# A nanobody against a Nocardia dehydratase

Target, a dehydratase from Nocardia: MAPENPDAGPLVVDGLEGLRGAAGAVLGPTNWVLIDQQRIDGFAEVTGDHQWIHVDVERAKSSPFGSTIAHGYLTLALCNLFLPQLIDVRNVSMGVNYGADRVRFPAPVAAGSRVRGSGEILACTDVPGGVQATIRVTVEIEGSAKPACVVDKLSRWIE

Starting nanobody, numbered sequentially along the chain: QVQLQESGGGLEQPGGSLRLSCATSGVSSDFVVMGWYRQAPGKQRELVATFLYGVITKYADFVEGRFTISRDNAKNTVYLQMNGLRPEDTAVYYCHAIALDDDDDGWLFYWGQGTQVTVSS

Structure prediction before any mutation:
Amino acid sequence: MAPENPDAGPLVVDGLEGLRGAAGAVLGPTNWVLIDQQRIDGFAEVTGDHQWIHVDVERAKSSPFGSTIAHGYLTLALCNLFLPQLIDVRNVSMGVNYGADRVRFPAPVAAGSRVRGSGEILACTDVPGGVQATIRVTVEIEGSAKPACVVDKLSRWIE
Amino acid sequence: QVQLQESGGGLEQPGGSLRLSCATSGVSSDFVVMGWYRQAPGKQRELVATFLYGVITKYADFVEGRFTISRDNAKNTVYLQMNGLRPEDTAVYYCHAIALDDDDDGWLFYWGQGTQVTVSS
């Protein structure tokens, strides 16, 4: 089934059989998400990563970025915020965040920037009780030619 | 080799203006950060203005709207227009850049040699 509109929402997939046939699909982009200082501070609090470049607003004004920057791992963590906006696998019992193969953080995300996700299904493979998709997710930064994060995300859907 | 070369410094009166230029040479055009720092005698180097991703500008609080950073991508040059100069703006002004131009090493940091700005008291 052809998508409604390039900006209309996730790729809808019917069950595991539909997922097995989805390799090669291009996903997104999602809507923009604001990466403000409150979000960065929250990530610092729950992970314990309080390095000054993320949380010390006054000191970071003198950094090369002129501001604080988000943790690289925050941009990776956003991939599961983006995933349901990229793909909607129906008629399954659950989705599982199994892992990631390759992760790179090319460009930092300055506080106040917006990011969004896009993706491509690279492969789908059978696993016990389900199907695993390898989805390359790219976290884009508004106004940047380089992404914040590129990850080959391993997502499983269980029947 | 990427090199940064500043120009446009000089002597000026209070209230006057100067335009600093920072030309890049070499093959890199993938700057994440380009900007200006300054260092007055006996003081630490401090950020004046910066471009993030080539589009987002940030200014130090002491600029107070007097300076404007801009760029000309065709000439690989970043400018700092300095208006309303004050004696406390007297410093060596340095161009700074962070680039993504190596598959293996990530971020590369560059500094220019500096250009002197002197504002008479």
């Amino acid at each position: 089934m052809a998508p409604e509109n390039p900006d209309a929402g996730p790729l809808v997939v019917d069950g595991l059989e539909g997922l097995r046939g989805a390799a090669g699909a291009v996903l997104g982009p999602t809507n923009w998400v604001l990466i403000d200082q409150q979000r960065i501070d929250g990530f610092a609090e729950v992970t314990g990563d309080h390095q000054w470049i993320h949380v010390d607003v006054e000191r970071a004004k003198s950094s090369p970025f002129g501001s604080t920057i988000a943790h690289g791992y925050l941009t990776l963590a956003l991939c599961n915020l983006f995933l349901p906006q990229l793909i909607d696998v129906r008629n399954v019992s659950m989705g599982v965040n199994y892992g990631a193969d390759r992760v790179r953080f090319p460009a930092p995300v300055a506080a106040g920037s917006r990011v969004r996700g896009s993706g491509e299904i690279l492969a789908c493979t059978d696993v016990p009780g389900g199907v695993q998709a390898t989805i390359r997710v790219t976290v884009e930064i508004e106004g940047s030619a380089k992404p914040a994060c590129v990850v080959d995300k391993l997502s499983r859907w269980i029947e | 080799q990427v090199q940064l070369q500043e120009s446009g410094g000089g002597l000026e009166q209070p209230g006057g203006s100067l335009r600093l230029s920072c030309a890049t040479s070499g093959v890199s055009s993938d700057f994440v950060v380009m900007g200006w720092y300054r260092q007055a005698p006996g003081k630490q180097r401090e950020l004046v203005a910066t471009f993030l991703y080539g589009v987002i500008t940030k200014y130090a609080d002491f600029v107070e709207g007097r300076f404007t950073i801009s760029r000309d991508n065709a000439k690989n040059t970043v400018y700092l227009q300095m208006n309303g100069l004050r004696p406390e703006d007297t410093a060596v002004y340095y161009c700074h850049a962070i680039a993504l131009d190596d598959d293996d090493d990530g971020w590369l940091f560059y500094w220019g040699q500096g250009t002197q700005v002197t504002v008479s008291s």

All structures and effects on binding described here were inferred by computation, and none was observed in an experiment.

## CDR1, CDR2 and the target's surface loops

The first mutant combined D30W and I56N, and the call for it was no real change in predicted binding. In CDR1, Asp30 had formed a salt bridge with the target's Lys146, whereas tryptophan lay against Lys146 and Ala107. In CDR2, Ile56 had only grazed the target's Ser113, and asparagine found no lasting partner. New packing may have offset the lost charge pair. The starting sequence remained the working design.

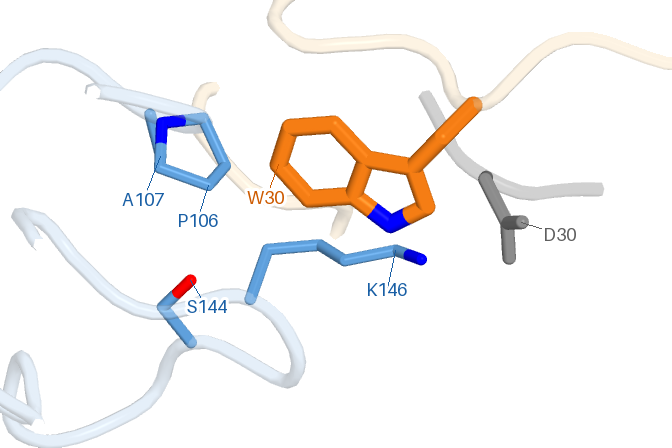
D30W near target residues Ala107 and Lys146, with the old side chain gray, the new one orange and the target's residues blue. These views use one predicted model apiece and draw its polar contacts as dashes; the description keeps to bonds found in a majority of the models.

For the binder carrying Y53R in CDR2, the modelled association was disfavored relative to the working design. Tyr53 had hydrogen-bonded to the target backbone at Pro108 and Ala110 while resting against Ile141 and Ser144. With arginine, the binder could not be placed reliably. A flexible, charged chain was probably a poor substitute for a rigid ring with a polar tip.

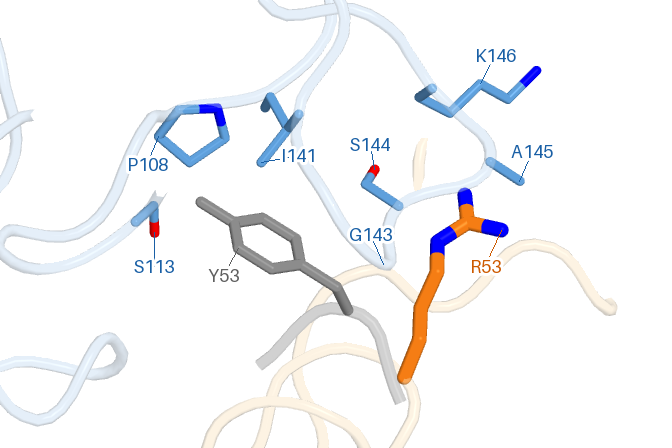
Y53R, laid onto the earlier design's pose, near target residues Pro108, Ile141 and Ser144.

The computed binding outcome for K58H, also in CDR2, was a loss. Lys58 had lain against the target's Gly66, and the histidine mutant had no dependable bound structure. Histidine is shorter, stiffer and mostly uncharged, so it may have followed this loop less easily.

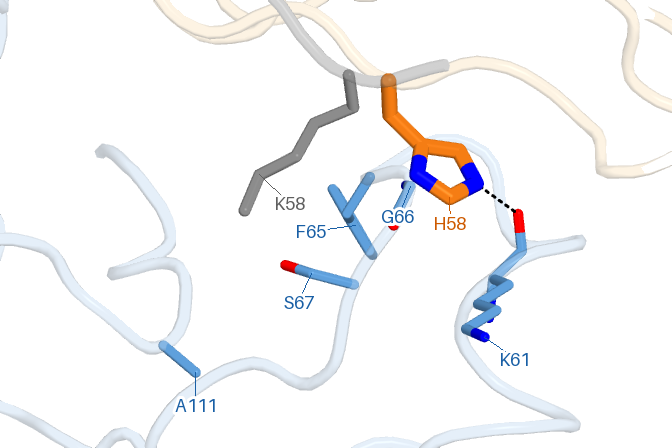
K58H beside target residues Lys61, Gly66 and Ser67.

Predicted binding also went down with V33A and W107M together. Val33 in CDR1 had touched the target's Pro64 and Phe65. Trp107 in CDR3 had covered the target's Phe65 and Pro108 and hydrogen-bonded to the backbone of Pro106. The mutant's placement was uncertain. Both mutations took nonpolar surface away from Phe65, a plausible cause, although their shares could not be separated.

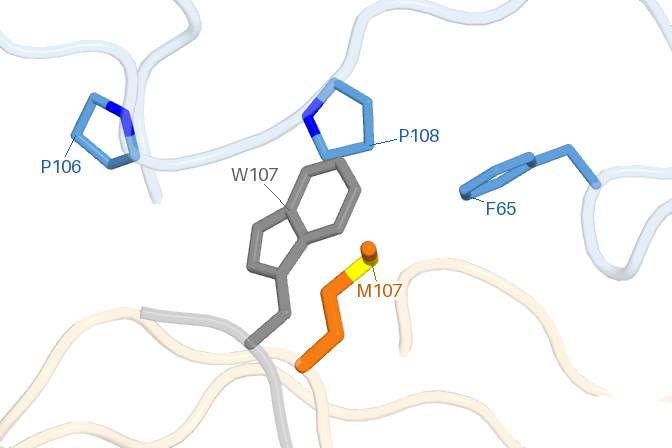
W107M among target residues Phe65, Pro106 and Pro108.

## Around the target's Pro106 and Phe65

With L100Y in CDR3, association was predicted to be favored over the working design. Leu100 had touched the target's Pro106 and Lys146, and tyrosine kept only Pro106, but contacts appeared elsewhere. The binder's Asp102 formed a salt bridge with Lys146, its Val32 reached Ala107, and its Lys58 reached Ser67. Aromatic rings sit well against proline, and this one may also have helped settle the surrounding loop. L100Y entered the working design.

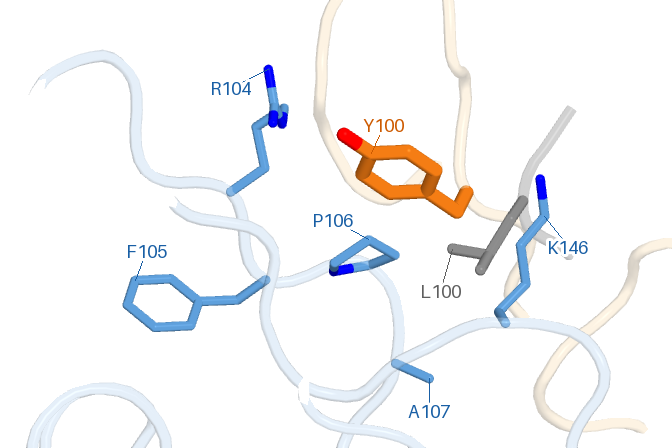
L100Y near target residues Pro106, Ala107 and Lys146.

Against this new baseline, the computed outcome for T50S in CDR2 was a loss of binding. Thr50 had hydrogen-bonded to the backbone of the target's Pro64, while serine made no persistent contact. The binder's Val33 also lost Pro64, and its Lys58 lost Ser67. Since serine keeps the hydroxyl, threonine's methyl group probably mattered by orienting the side chain or supporting its neighbors.

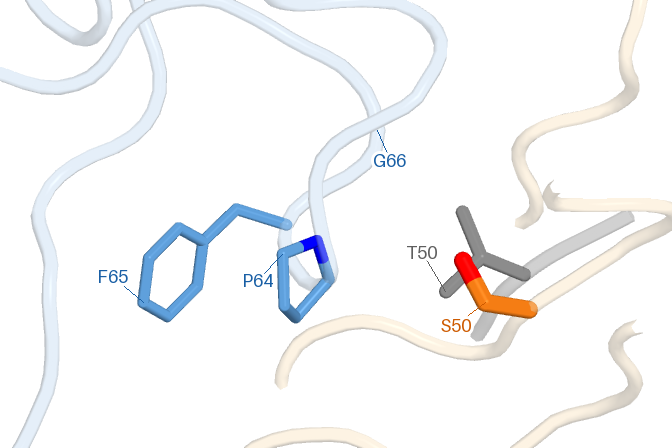
T50S beside target residues Pro64, Phe65 and Gly66.

The call for L52K with Y100H was a steep fall in predicted binding. Leu52 in CDR2 had rested on the target's Phe65, and Tyr100 on its Pro106. No trustworthy arrangement emerged for the mutant. A charge beside Phe65 and a smaller, more polar ring beside Pro106 could each have been costly.

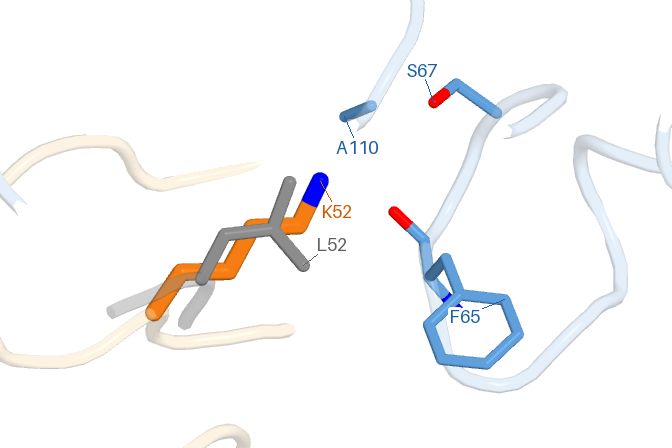
L52K, laid onto the earlier design's pose, near target residues Phe65, Ser67 and Ala110.

For the mutant carrying V32I and V33L in CDR1, the modelled association was favored, and both mutations were kept. The larger side chains actually touched fewer residues: Ile32 held the target's Pro108 but not Ala107, and Leu33 held Phe65 but not Pro64.

The gains came in the binder's framework, where Tyr37 added hydrogen bonds to the target backbone at Pro64 and Gly66, and the backbone of Arg45 bonded to Ser62. Meanwhile, the binder's Thr50 lost its bond to Pro64, Leu47 left Ser62, and Lys58 left Gly66. The added bulk seems to have reseated this target loop against the framework, though neither mutation could be credited alone.

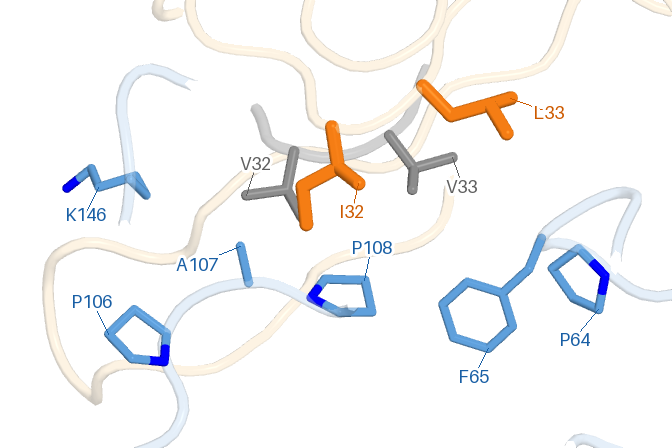
V32I and V33L near target residues Pro64, Phe65, Ala107 and Pro108.

## The acidic stretch of CDR3 and the CDR2 hairpin

The predicted binding outcome for D105E, compared with the working design, was a wash. By then, Asp105 in CDR3 had formed a salt bridge with the target's Arg104, which the longer glutamate only brushed. The binder's Tyr37 gained contact with Pro64, and its Tyr100 with Pro106. The salt bridge apparently contributed little, or was compensated, and aspartate stayed.

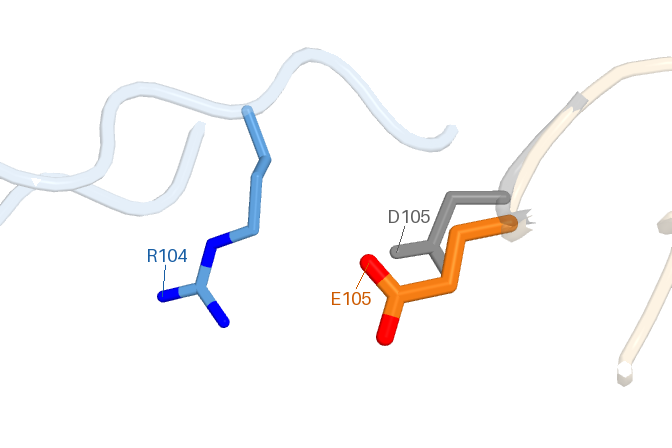
D105E beside the target's Arg104.

Computed binding went up with G54S in CDR2, and the mutation joined the working design. Neither glycine nor serine made lasting contact with the target. Elsewhere, the binder's Asp30 gained Ala145 and its Tyr37 gained Pro64, while its Asp105 lost the salt bridge to Arg104. Serine may have restrained the loop next to Tyr53, but the contacts did not explain the gain.

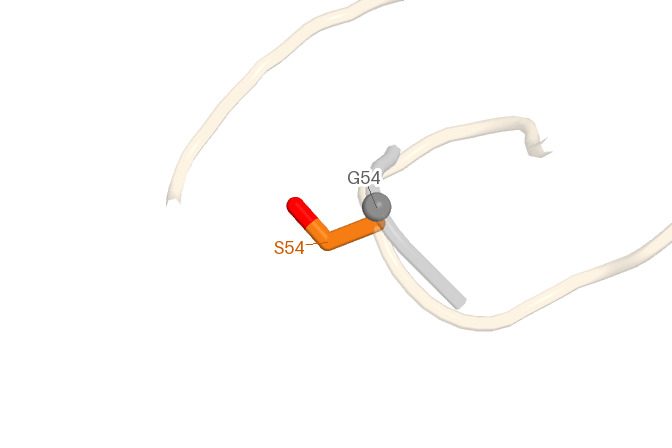
G54S, with no target residue close enough to be drawn.

For the binder carrying Y53F and Y100F, association was predicted to be strongly disfavored, and its position on the target was uncertain. Tyr53 had still been bonded to the target backbone at Pro108 and Ala110, while Tyr100 had come to lie against Ala107 and Lys146. Both rings survived, so the missing hydroxyls were implicated. That of Tyr53 was the likelier culprit, given its hydrogen bonds, but the pair could not prove this.

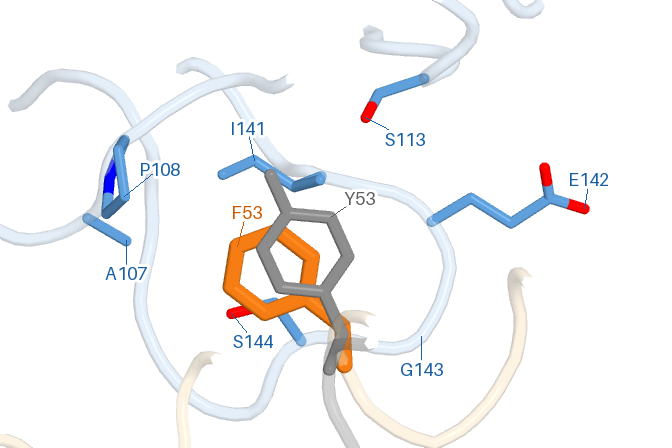
Y53F near target residues Pro108, Ile141 and Ser144.

K58H was then tried on the current working design, and the computed binding outcome was a large loss. Lys58 had hydrogen-bonded to the target's Ser67. Histidine instead lay against Lys61 and Gly66 and bonded to their backbones, and the binder shifted. Its Ile32, Leu47 and Tyr100 gained contacts, but its Tyr37 lost hold of Ser63 and its bond to Pro64. Histidine's new bonds apparently came at the expense of the framework's grip.

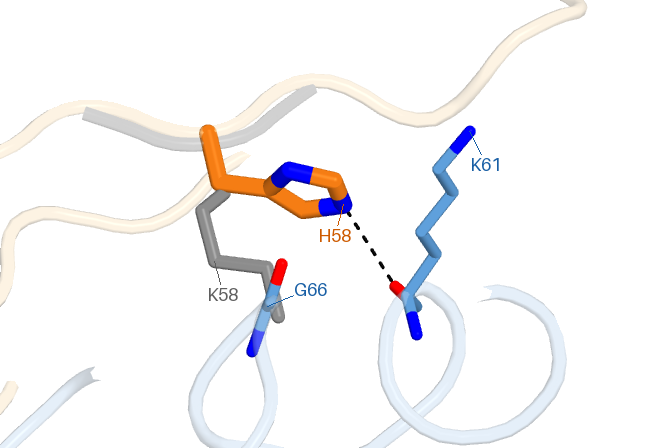
K58H, with the old binder laid onto the new pose, beside target residues Lys61 and Gly66.

## The Pro64–Phe65 patch and its neighbors

Predicted binding dropped sharply with L33R and H96K. Leu33 had rested on the target's Phe65, and His96 in CDR3 had both touched Pro64 and bonded to its backbone. The mutant gave no reliable complex. Burying positive charges against this nonpolar patch would mean stripping away their water, which probably accounted for the result.

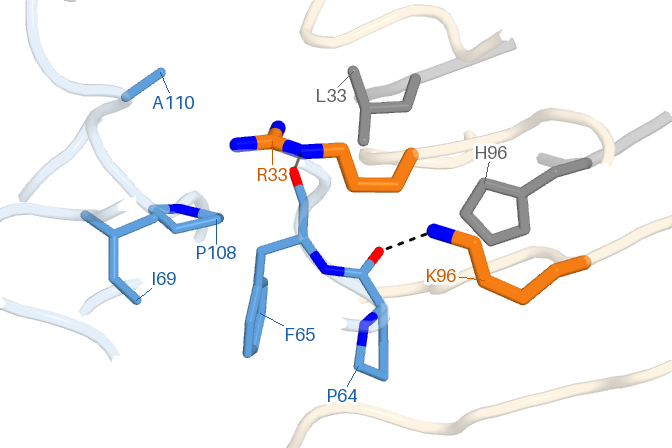
L33R and H96K near target residues Pro64, Phe65 and Pro108.

With Y100S, the modelled association was disfavored relative to the working design. Tyrosine had spanned the target's Ala107 and Lys146, whereas serine touched only Lys146, although the binder's Ile32 picked up Ala107. A hydroxyl without the ring was apparently insufficient. Together with the earlier gain over leucine, this suggested that a broad aromatic side chain suited the site.

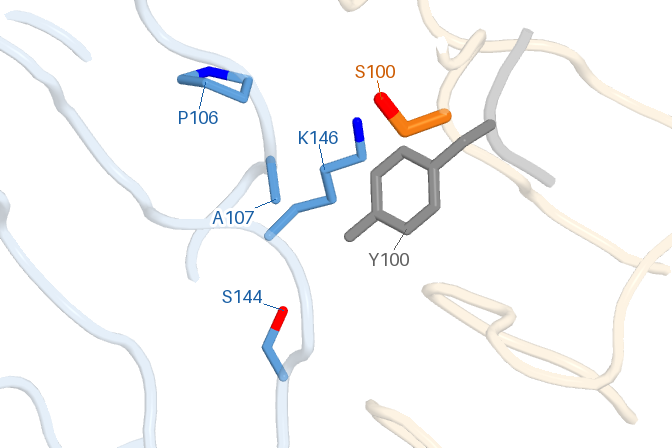
Y100S near target residues Pro106, Ala107 and Lys146.

The expected binding outcome for V55H with W107F was a heavy loss. Val55 in CDR2 had touched the target's Gly143. Histidine did not stay in contact, although the binder's Ser54 bonded to the Gly143 backbone. Phe107 kept the target's Phe65 and Pro108 but gave up tryptophan's contacts with Pro106 and Ala107, including the backbone hydrogen bond. Phenylalanine is smaller and lacks the indole NH, a likely reason, though V55H may have contributed.

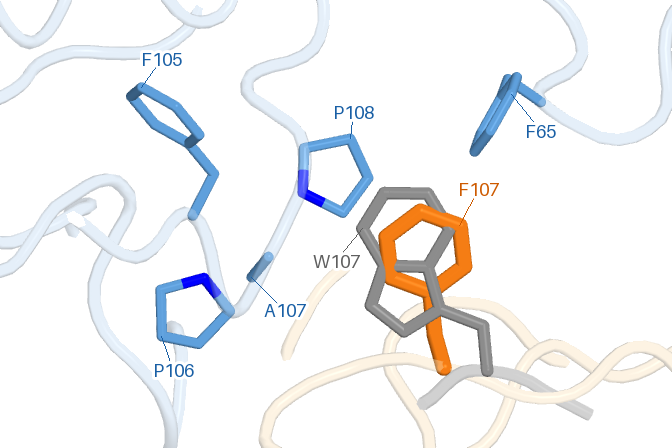
W107F among target residues Phe65, Pro106, Ala107 and Pro108.

The call for Y53M was far weaker predicted binding, with no credible placement of the binder. Methionine could offer nonpolar surface to the target's Ile141, but could not reproduce tyrosine's hydrogen bonds to Pro108 and Ala110. Every replacement tried here had lacked the phenol, which suggested that the site needed both ring and hydroxyl.

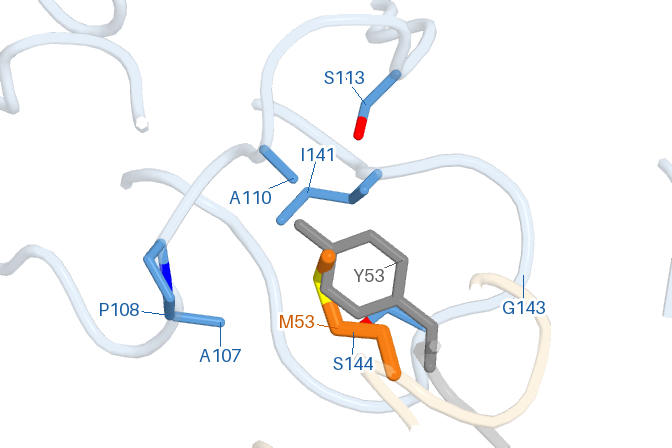
Y53M near target residues Pro108, Ala110, Ile141 and Ser144.

For the mutant carrying L33K and I98F, the computed association was strongly disfavored. Lys33 kept leucine's contact with the target's Phe65 and added a bond to the Pro64 backbone. In CDR3, Phe98 kept Phe65 but traded isoleucine's contact with Pro64 for Pro108. The binder's Ile32 and Tyr100 gained contacts, while its Asp30, Arg45 and Leu52 lost their holds on Ala145, Ser62 and Ala110. A partly buried charge, an oversized ring, or both may have unseated the interface.

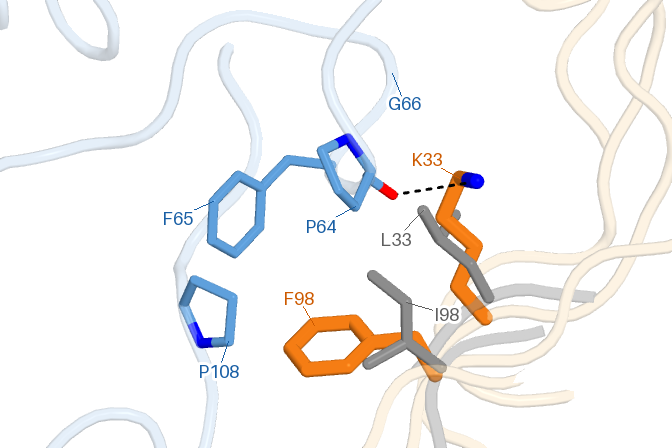
L33K and I98F near target residues Pro64, Phe65 and Pro108.

The predicted binding outcome for L33Y with V55L was a loss. Tyr33 reached the target's Pro108 as well as Phe65, but Leu55 only skimmed Gly143, which valine had touched steadily. The binder's Ile32 gained Ala107, its Tyr100 exchanged Ala107 for Pro106, and its Asp30 lost Ala145. Either larger side chain may have disturbed the fit.

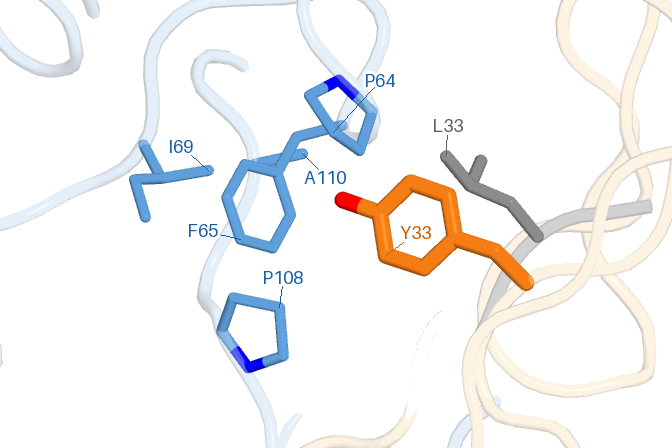
L33Y near target residues Pro64, Phe65 and Pro108.

## The interface as a whole

The best design carried V32I, V33L, G54S and L100Y. It was predicted to bind far better than the starting nanobody, with moderate confidence in the modelled interface.

Final sequence: QVQLQESGGGLEQPGGSLRLSCATSGVSSDFILMGWYRQAPGKQRELVATFLYSVITKYADFVEGRFTISRDNAKNTVYLQMNGLRPEDTAVYYCHAIAYDDDDDGWLFYWGQGTQVTVSS

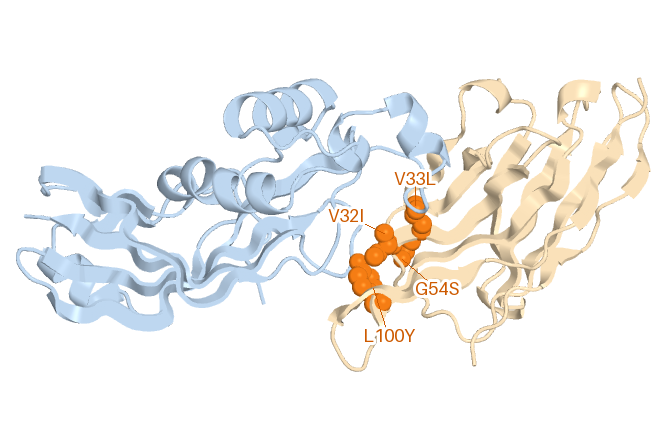
The final complex, with the target pale blue, the binder pale orange and the side chains that differ from the start as orange spheres.

The predictions favored a largely nonpolar cover over the target's Pro64, Phe65 and Pro108, supplied by the binder's Ile32, Leu33, His96, Ile98, Trp107 and Phe109. Medium-sized aliphatic side chains did best at positions 32 and 33. Around this patch, the preferred residues paired a ring with a hydrogen bond to the target backbone: Tyr53 at Pro108 and Ala110, Trp107 at Pro106, and Tyr37 along Ser63 to Gly66. The models also preferred tyrosine at binder position 100, lysine at 58, threonine at 50 and, for unclear reasons, serine at 54.

They disfavored replacing Tyr53, shrinking Tyr100 and putting histidine at 58. Mutants that shrank Trp107, enlarged Val55 or placed positive charge near Pro64 and Phe65 also fared worse, although each carried another mutation. Peripheral salt bridges appeared expendable, and a new hydrogen bond brought no predicted benefit when the framework's hold on the target loosened with it.